# Designing a nanobody against an LpdD-like protein

The target is a bacterial LpdD-like chaperone-like domain-containing protein, possibly represented here by a single domain. Its site is mostly helical, with a short stretch of strand, and mixes hydrophobic and charged side chains.

Target sequence: MVEYELTKGKGRVRIHATVNSMGSDLVVRIYNRNAHIGAVAIGDYDCEQERASVSVITRLGHKDDALAGEAAYLLSKSIKRAVCVIAGVHLDNITSEEIDKILANTRSAISEIVDVCNQQKHVN

Starting nanobody (VHH): QWQLVESGGGLVQAGGSLRLSCTASGFTKSLEYMGWYRQTAGNEREWVAFIYLEGYALYADSVEGRFTISRDNAKNTVYLQMNSLKPEDTAVYYCAASTDLLADYGGMDYWGQGTPVTVSS

Structure prediction before any mutation:
Amino acid sequence: MVEYELTKGKGRVRIHATVNSMGSDLVVRIYNRNAHIGAVAIGDYDCEQERASVSVITRLGHKDDALAGEAAYLLSKSIKRAVCVIAGVHLDNITSEEIDKILANTRSAISEIVDVCNQQKHVN
Amino acid sequence: QWQLVESGGGLVQAGGSLRLSCTASGFTKSLEYMGWYRQTAGNEREWVAFIYLEGYALYADSVEGRFTISRDNAKNTVYLQMNSLKPEDTAVYYCAASTDLLADYGGMDYWGQGTPVTVSS
């Protein structure tokens, strides 16, 4: 898998995602323009048990652990590989509505990453 | 026909606890995630908590630390343990579910009828 990036949402709730390969595994950054690292998560997929599990390391910050953890869970379960997610999203005076939109934009980015992986893997 | 049936709502004093349950039946596919929304009069529904099949859970800021979501996959049932209840938690609580792991956030496909919760001061 080659390096690429996505943008989802508009205005204050716009997020960017960059995707790099490490072997068959992915390293994904989820961020906005003025962010710094808020959380790191590893999603791991156990092919024998067919289960995903997530470990999250959080710095002090708003919901970056939720972003990183959910992304790592969804990506690893969907592509059946290990995924490292680095999340850093910062907004001054963020509202609950804006948090919800950022989570939705992140899920939209995750869905596109999965589609790209499936297209590269199952081009028929 | 699929169903989502909520129970456990009622009247409780501030500082008290309630446990909501939602049992799913009649689905032909696994429910990839289940959760709870709530709605006060005149406002849009807001998410409260949801939980994925493997038990990964997320919470709204307003309830984190006070509410716990869990699921029993053998019973197709999700629970919301609500502790340290405040008058602000007064709402109709709706169970929601999706069979699609990657459905758009906030785009739950299936909804229960709602169970009212009243927290008196």

Numbering is sequential along each chain and follows no antibody scheme. Every substitution is in the binder. All structures and binding outcomes here are computed predictions, untested by experiment.

## 1. p.Tyr52Lys and p.Leu102Trp

Binder Tyr52, in CDR2, hydrogen-bonds to target Glu70 and Arg107 and rests against Glu70, Tyr73 and Leu74. Leu102, in CDR3, touches target Leu74 and Val114. With both replaced, predicted affinity falls sharply.

No reliable pose emerges. Lysine may be unwelcome beside target Arg107, or tryptophan too bulky, but their effects cannot be separated. The starting nanobody remains the working design.

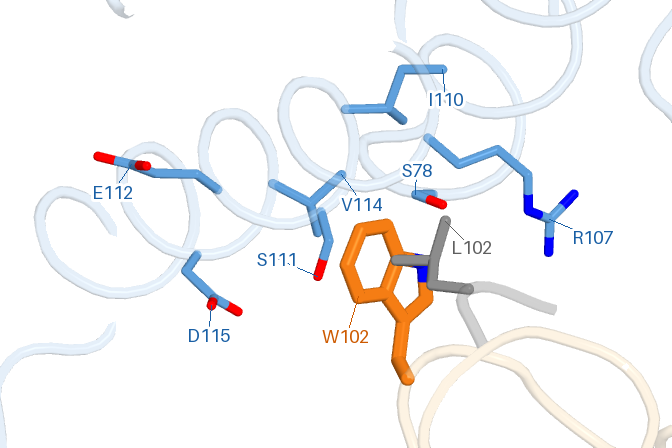
p.Leu102Trp laid onto the earlier pose, with the old side chain gray, the new one orange and target residues, including Ile110 and Val114, blue. Only one of the repeated predictions is pictured each time, with dashes for its possible hydrogen bonds; only those that persist from model to model count as bonds in the text.

## 2. p.Leu101Asp

Leu101, in CDR3, lies against target Leu74 and Lys77. The aspartate variant is expected to be a much weaker binder and is dropped.

It cannot be placed on the target with confidence. Although aspartate could in principle pair with Lys77, this spot probably needs a nonpolar group against the target's leucine and the lysine's hydrocarbon stem.

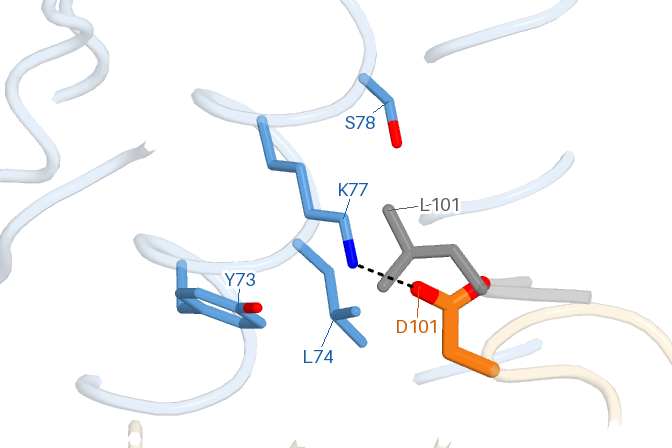
p.Leu101Asp with target Tyr73, Leu74, Lys77 and Ser78.

## 3. p.Tyr33Ile and p.Leu58Ile

Tyr33, in CDR1, hydrogen-bonds to target Arg107, while Leu58, in CDR2, contacts target Ala66 and Glu70. Predicted affinity rises, and both substitutions enter the working design.

Ile33 only grazes Arg107, and Ile58 stays against Glu70. These contacts do not explain the gain, and neither substitution can be credited alone.

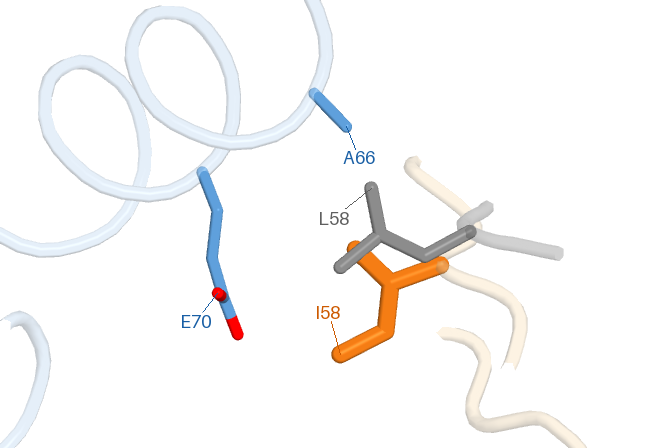
p.Leu58Ile beside target Ala66 and Glu70.

## 4. p.Tyr52Trp

Binder Tyr52 sets its ring against target Tyr73 and Leu74 and hydrogen-bonds to Glu70 and Arg107. The predicted effect of tryptophan is negative, so tyrosine stays.

Trp52 keeps the packing but makes neither hydrogen bond. In the framework, Trp47 loses contact with target Asp100 and Leu103, and binder Asp61 with target Ser96. An aromatic ring alone seems insufficient, probably because the tyrosine hydroxyl links two charged target residues.

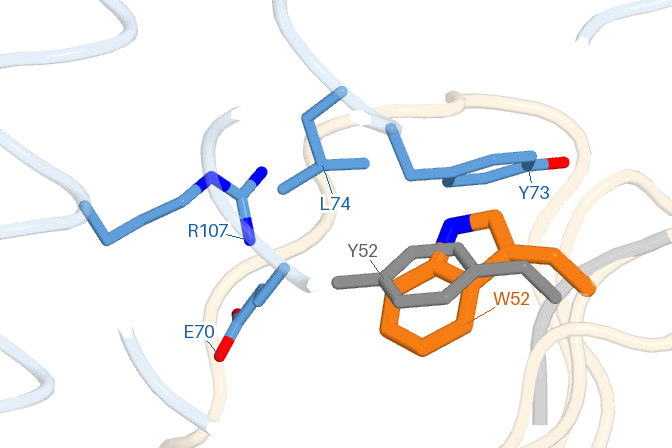
p.Tyr52Trp among target Glu70, Tyr73, Leu74 and Arg107.

## 5. p.Tyr56Phe

Tyr56, in CDR2, covers target Gly69, Glu70 and Tyr73 and hydrogen-bonds to the Glu70 backbone. The variant is superior by the score and becomes the working design.

Phe56 covers the same residues, and binder Ile58 gains contact with target Leu103. The ring appears to be what matters: the hydroxyl's bond may not repay the cost of taking that group out of water.

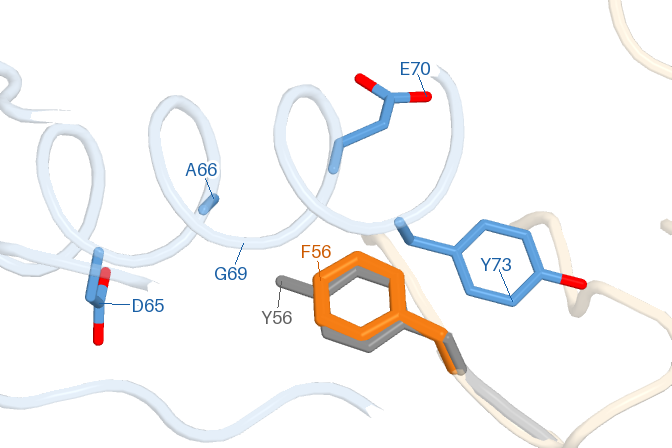
p.Tyr56Phe with target Gly69, Glu70 and Tyr73.

## 6. p.Ile58Tyr and p.Ala103Gln

Binder Ile58 now touches target Ala66, Glu70 and Leu103. Ala103, in CDR3, hydrogen-bonds through its backbone to target Arg107. Predicted affinity falls steeply, and neither substitution is kept.

Gln103 preserves the backbone bond. Tyr58 retains Ala66 and Glu70 but loses Leu103, and binder Trp47 no longer packs against target Asp100. Either larger side chain could be disturbing the fit.

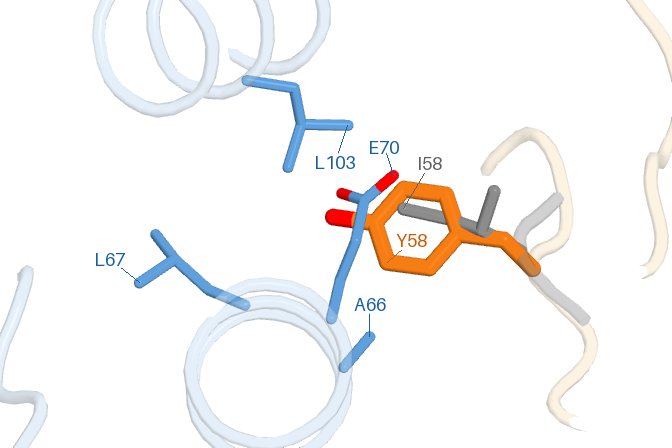
p.Ile58Tyr near target Ala66, Leu67, Glu70 and Leu103.

## 7. p.Gly106Asp

Gly106, in CDR3, has no consistent contact with the target. Predicted affinity is essentially unchanged, and the working design keeps glycine.

Asp106 finds no steady partner either, which probably explains why the added charge matters so little.

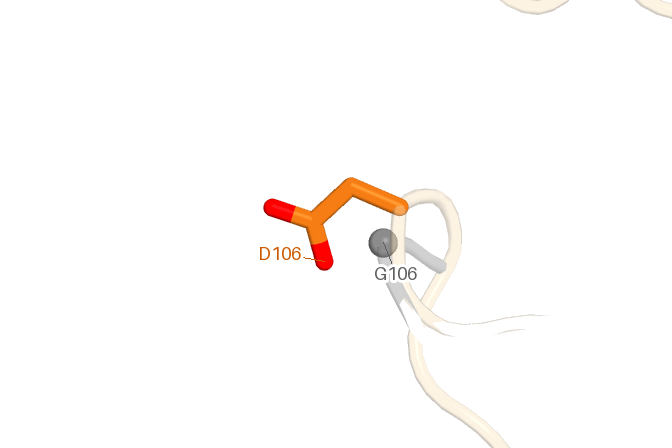
p.Gly106Asp, with no target residue close enough to draw.

## 8. p.Tyr52Leu, p.Phe56Gln and p.Leu102Asp

Binder Tyr52 and Phe56 together cover target Gly69, Glu70, Tyr73 and Leu74, with Tyr52 also bonding to Glu70 and Arg107. Binder Leu102 meets target Leu74 and Val114. The variant is far inferior by the score and is discarded.

Its pose is uncertain. Removing two rings while putting a charge on a hydrophobic patch plausibly dismantles the center of the interface, though each substitution's share is unknown.

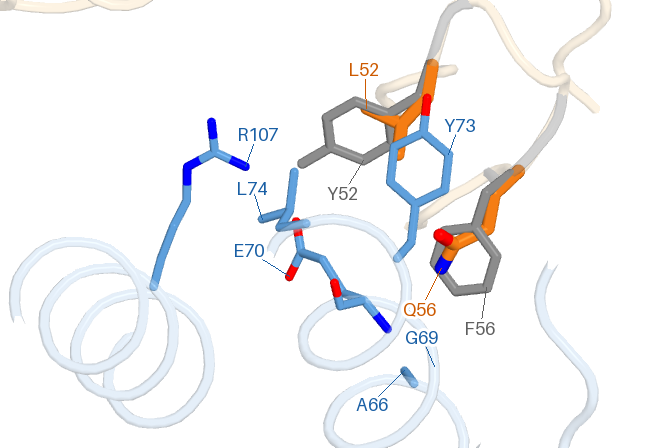
p.Tyr52Leu and p.Phe56Gln overlaid on the earlier pose, with target Glu70, Tyr73, Leu74 and Arg107.

## 9. p.Phe56Thr and p.Tyr59Asp

In CDR2, Phe56 lies across target Gly69, Glu70 and Tyr73, whereas Tyr59 has no steady contact in the working design. A weaker binder is expected, so both stay as they are.

Thr56 reaches only Tyr73, Asp59 gains no partner, and binder Glu54 loses its hydrogen bond to the backbone of target Ala52. Threonine is probably too small to replace the ring, although Asp59 may contribute indirectly.

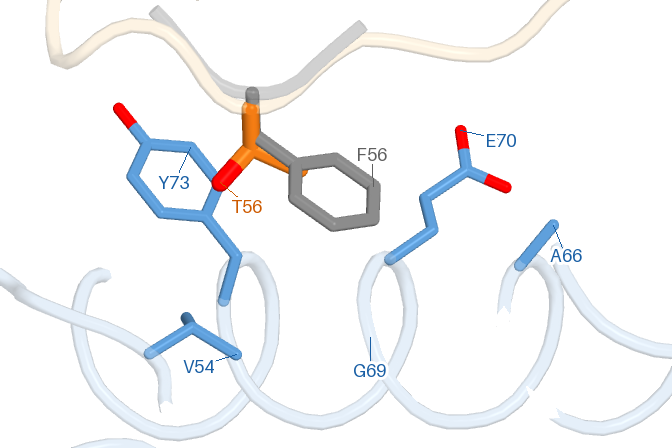
p.Phe56Thr with target Gly69, Glu70 and Tyr73.

## 10. p.Ala57Thr, p.Tyr105Arg and p.Met108Leu

Tyr105, in CDR3, hydrogen-bonds to target Glu70 and leans on Glu70, Leu103 and Arg107. Neither Ala57 in CDR2 nor Met108 in CDR3 steadily touches the target. The predicted effect is positive, and all three substitutions join the working design.

Arg105 forms a salt bridge with Glu70, despite sitting near the like charge of Arg107. Thr57 and Leu108 still lack steady contacts. The backbone of binder Asp61 gains a hydrogen bond to target Asp100, while binder Trp47 loses its packing there. The salt bridge is a plausible source of the gain, but no variant isolates it.

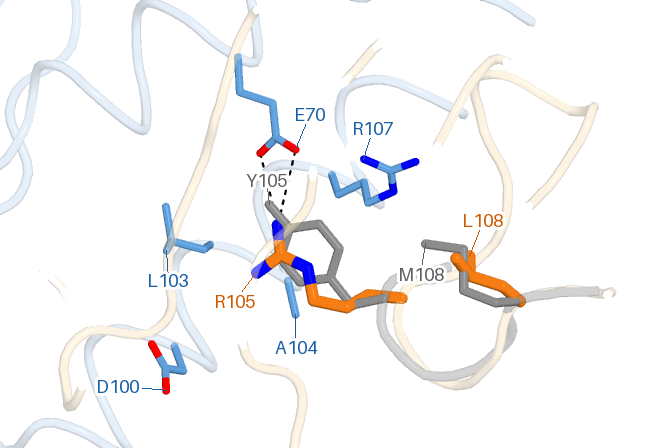
p.Tyr105Arg and p.Met108Leu with target Glu70, Leu103 and Arg107.

## 11. p.Glu54Phe and p.Ile58Tyr

Glu54, in CDR2, nestles among target Arg51, Ala52, Tyr73 and Lys77. It hydrogen-bonds to Tyr73 and the Ala52 backbone and forms a salt bridge with Lys77. Binder Ile58 contacts target Ala66, Glu70 and Leu103. Predicted affinity falls a long way, leaving the working design unchanged.

There is no dependable pose to inspect. Phenylalanine cannot supply glutamate's polar bonds, but Tyr58 also accompanies the large loss in variant 6, so both substitutions are suspect.

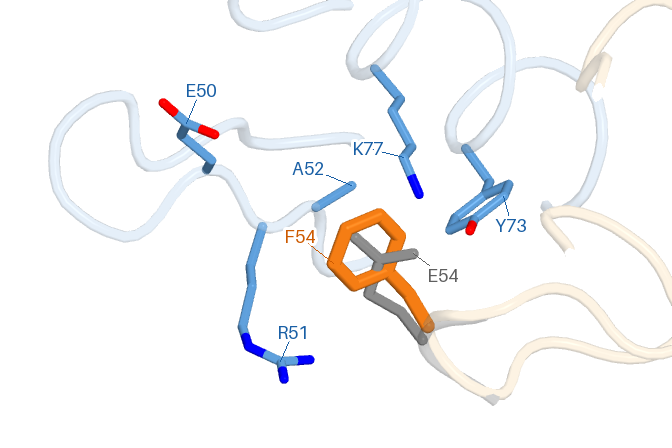
p.Glu54Phe placed on the earlier pose, near target Arg51, Ala52, Tyr73 and Lys77.

## 12. p.Leu53Glu, p.Phe56Tyr and p.Arg105Pro

Leu53, in CDR2, just brushes target Tyr73 and Lys77. Binder Phe56 covers target Gly69, Glu70 and Tyr73, and binder Arg105 pairs with Glu70. This combination is inferior by the score and is set aside.

Glu53 gains a salt bridge to Lys77, and Tyr56 restores the bond to the Glu70 backbone. Pro105 touches target Arg107 but cannot pair with Glu70, and binder Leu101 loses a backbone hydrogen bond to Arg107. The CDR3 losses and the returning hydroxyl, disfavored in variant 5, may outweigh the new bridge.

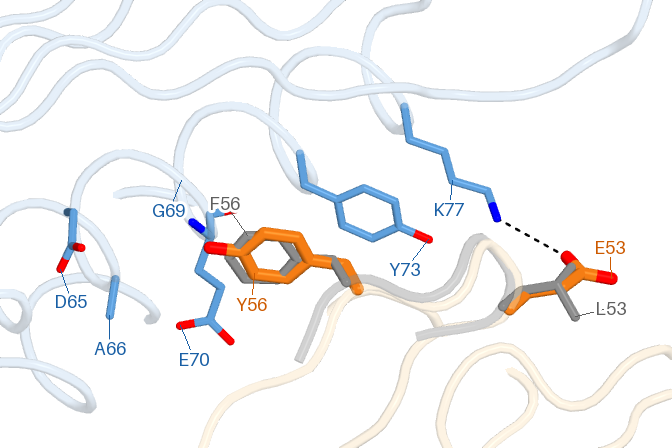
p.Phe56Tyr and p.Leu53Glu with target Glu70, Tyr73 and Lys77.

## 13. p.Phe50Glu, p.Leu53Met and p.Ala103Trp

In CDR2, Phe50 makes glancing contact with target Arg107, as Leu53 does with target Tyr73 and Lys77. The backbone of binder Ala103 bonds to Arg107. The predicted effect is negative, and nothing is carried forward.

Glu50 forms a salt bridge with Arg107, Met53 remains peripheral, and binder Trp47 regains target Asp100. However, Trp103 packs against Arg107 without the backbone bond, binder Tyr52 and Leu101 lose their bonds to that arginine, and binder Arg105 loses its bridge to target Glu70. The new partners for Arg107 seem to displace a more favorable network.

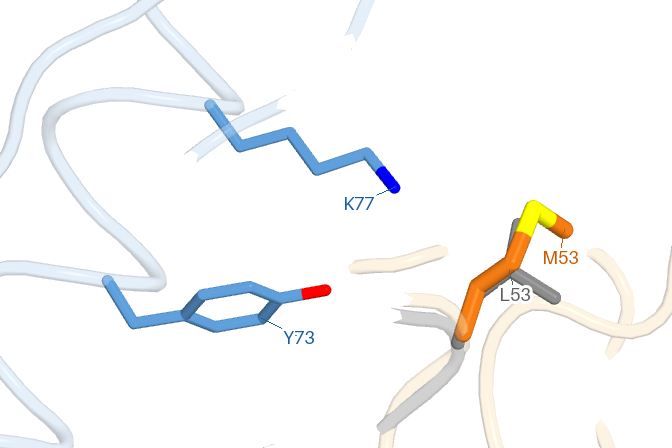
p.Leu53Met beside target Tyr73 and Lys77.

## 14. p.Leu53Gln, p.Phe56Tyr and p.Arg105Ile

Binder Leu53 skims target Tyr73 and Lys77. Binder Phe56 rests on target Gly69, Glu70 and Tyr73, and binder Arg105 bridges to Glu70. The variant is expected to be a weaker binder and is not adopted.

Gln53 hydrogen-bonds to Lys77, Tyr56 to the Glu70 backbone, and binder Trp47 to target Asp100. Ile105 trades the salt bridge for packing against target Arg107. Binder Ile58 loses target Ala66 and Leu103, and binder Asp61 stops packing against target Ser96. The added hydrogen bonds apparently fail to offset the lost bridge and packing.

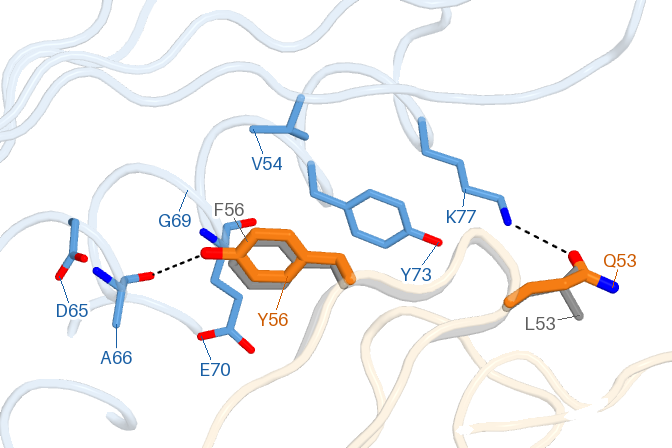
p.Phe56Tyr and p.Leu53Gln with target Gly69, Glu70, Tyr73 and Lys77.

## 15. p.Ser30Pro

Ser30, in CDR1, makes no lasting target contact. The variant is about level by the score, and serine is retained.

Pro30 likewise has no steady partner, and the loop appears to tolerate its more restricted backbone.

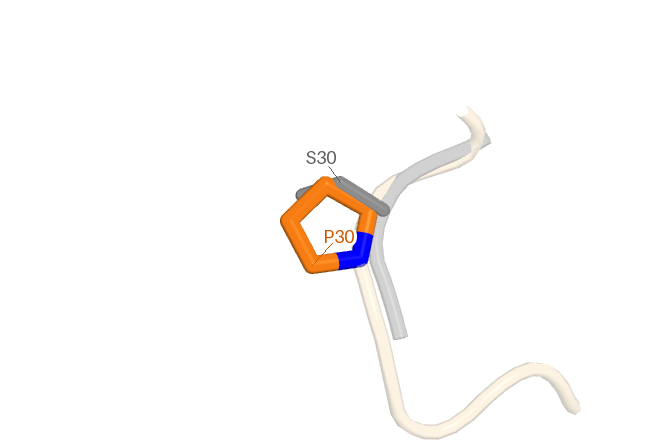
p.Ser30Pro, with no target residue near enough to show.

## The resulting design

Variant 10 is the best overall, carrying p.Tyr33Ile, p.Tyr56Phe, p.Ala57Thr, p.Leu58Ile, p.Tyr105Arg and p.Met108Leu. Its interface is modelled with confidence, and its predicted affinity is far above that of the starting nanobody.

Final sequence: QWQLVESGGGLVQAGGSLRLSCTASGFTKSLEIMGWYRQTAGNEREWVAFIYLEGFTIYADSVEGRFTISRDNAKNTVYLQMNSLKPEDTAVYYCAASTDLLADRGGLDYWGQGTPVTVSS

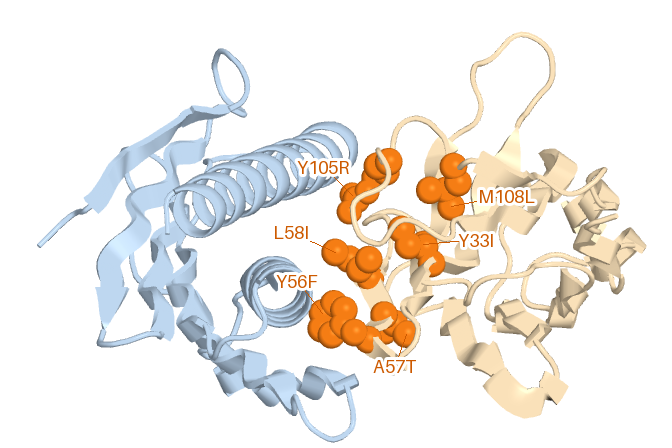
The final complex, with the target pale blue, the binder pale orange and side chains that differ from the start as orange spheres.

## What this target wants from a binder

In CDR2, the predictions favor tyrosine at 52 to link target Glu70 and Arg107, and phenylalanine at 56 to cover target Gly69, Glu70 and Tyr73. In CDR3, they favor a hydrophobic residue such as leucine at 101, against target Leu74 and Lys77. Single substitutions support each of these preferences.

Combined substitutions give less certain support for glutamate at binder position 54 beside target Lys77, a compact aliphatic side chain at 58, leucine at 102, and arginine at 105 paired with target Glu70. Binder positions 30 and 106 tolerate the changes tried.

The predictions argue against putting acidic residues on the patch around target Leu74, removing the rings at binder positions 52 and 56, or disturbing the hydrogen bonds to target Arg107, and probably against tyrosine at binder position 58. They favor preserving the existing packing and polar network over adding new bonds at its expense.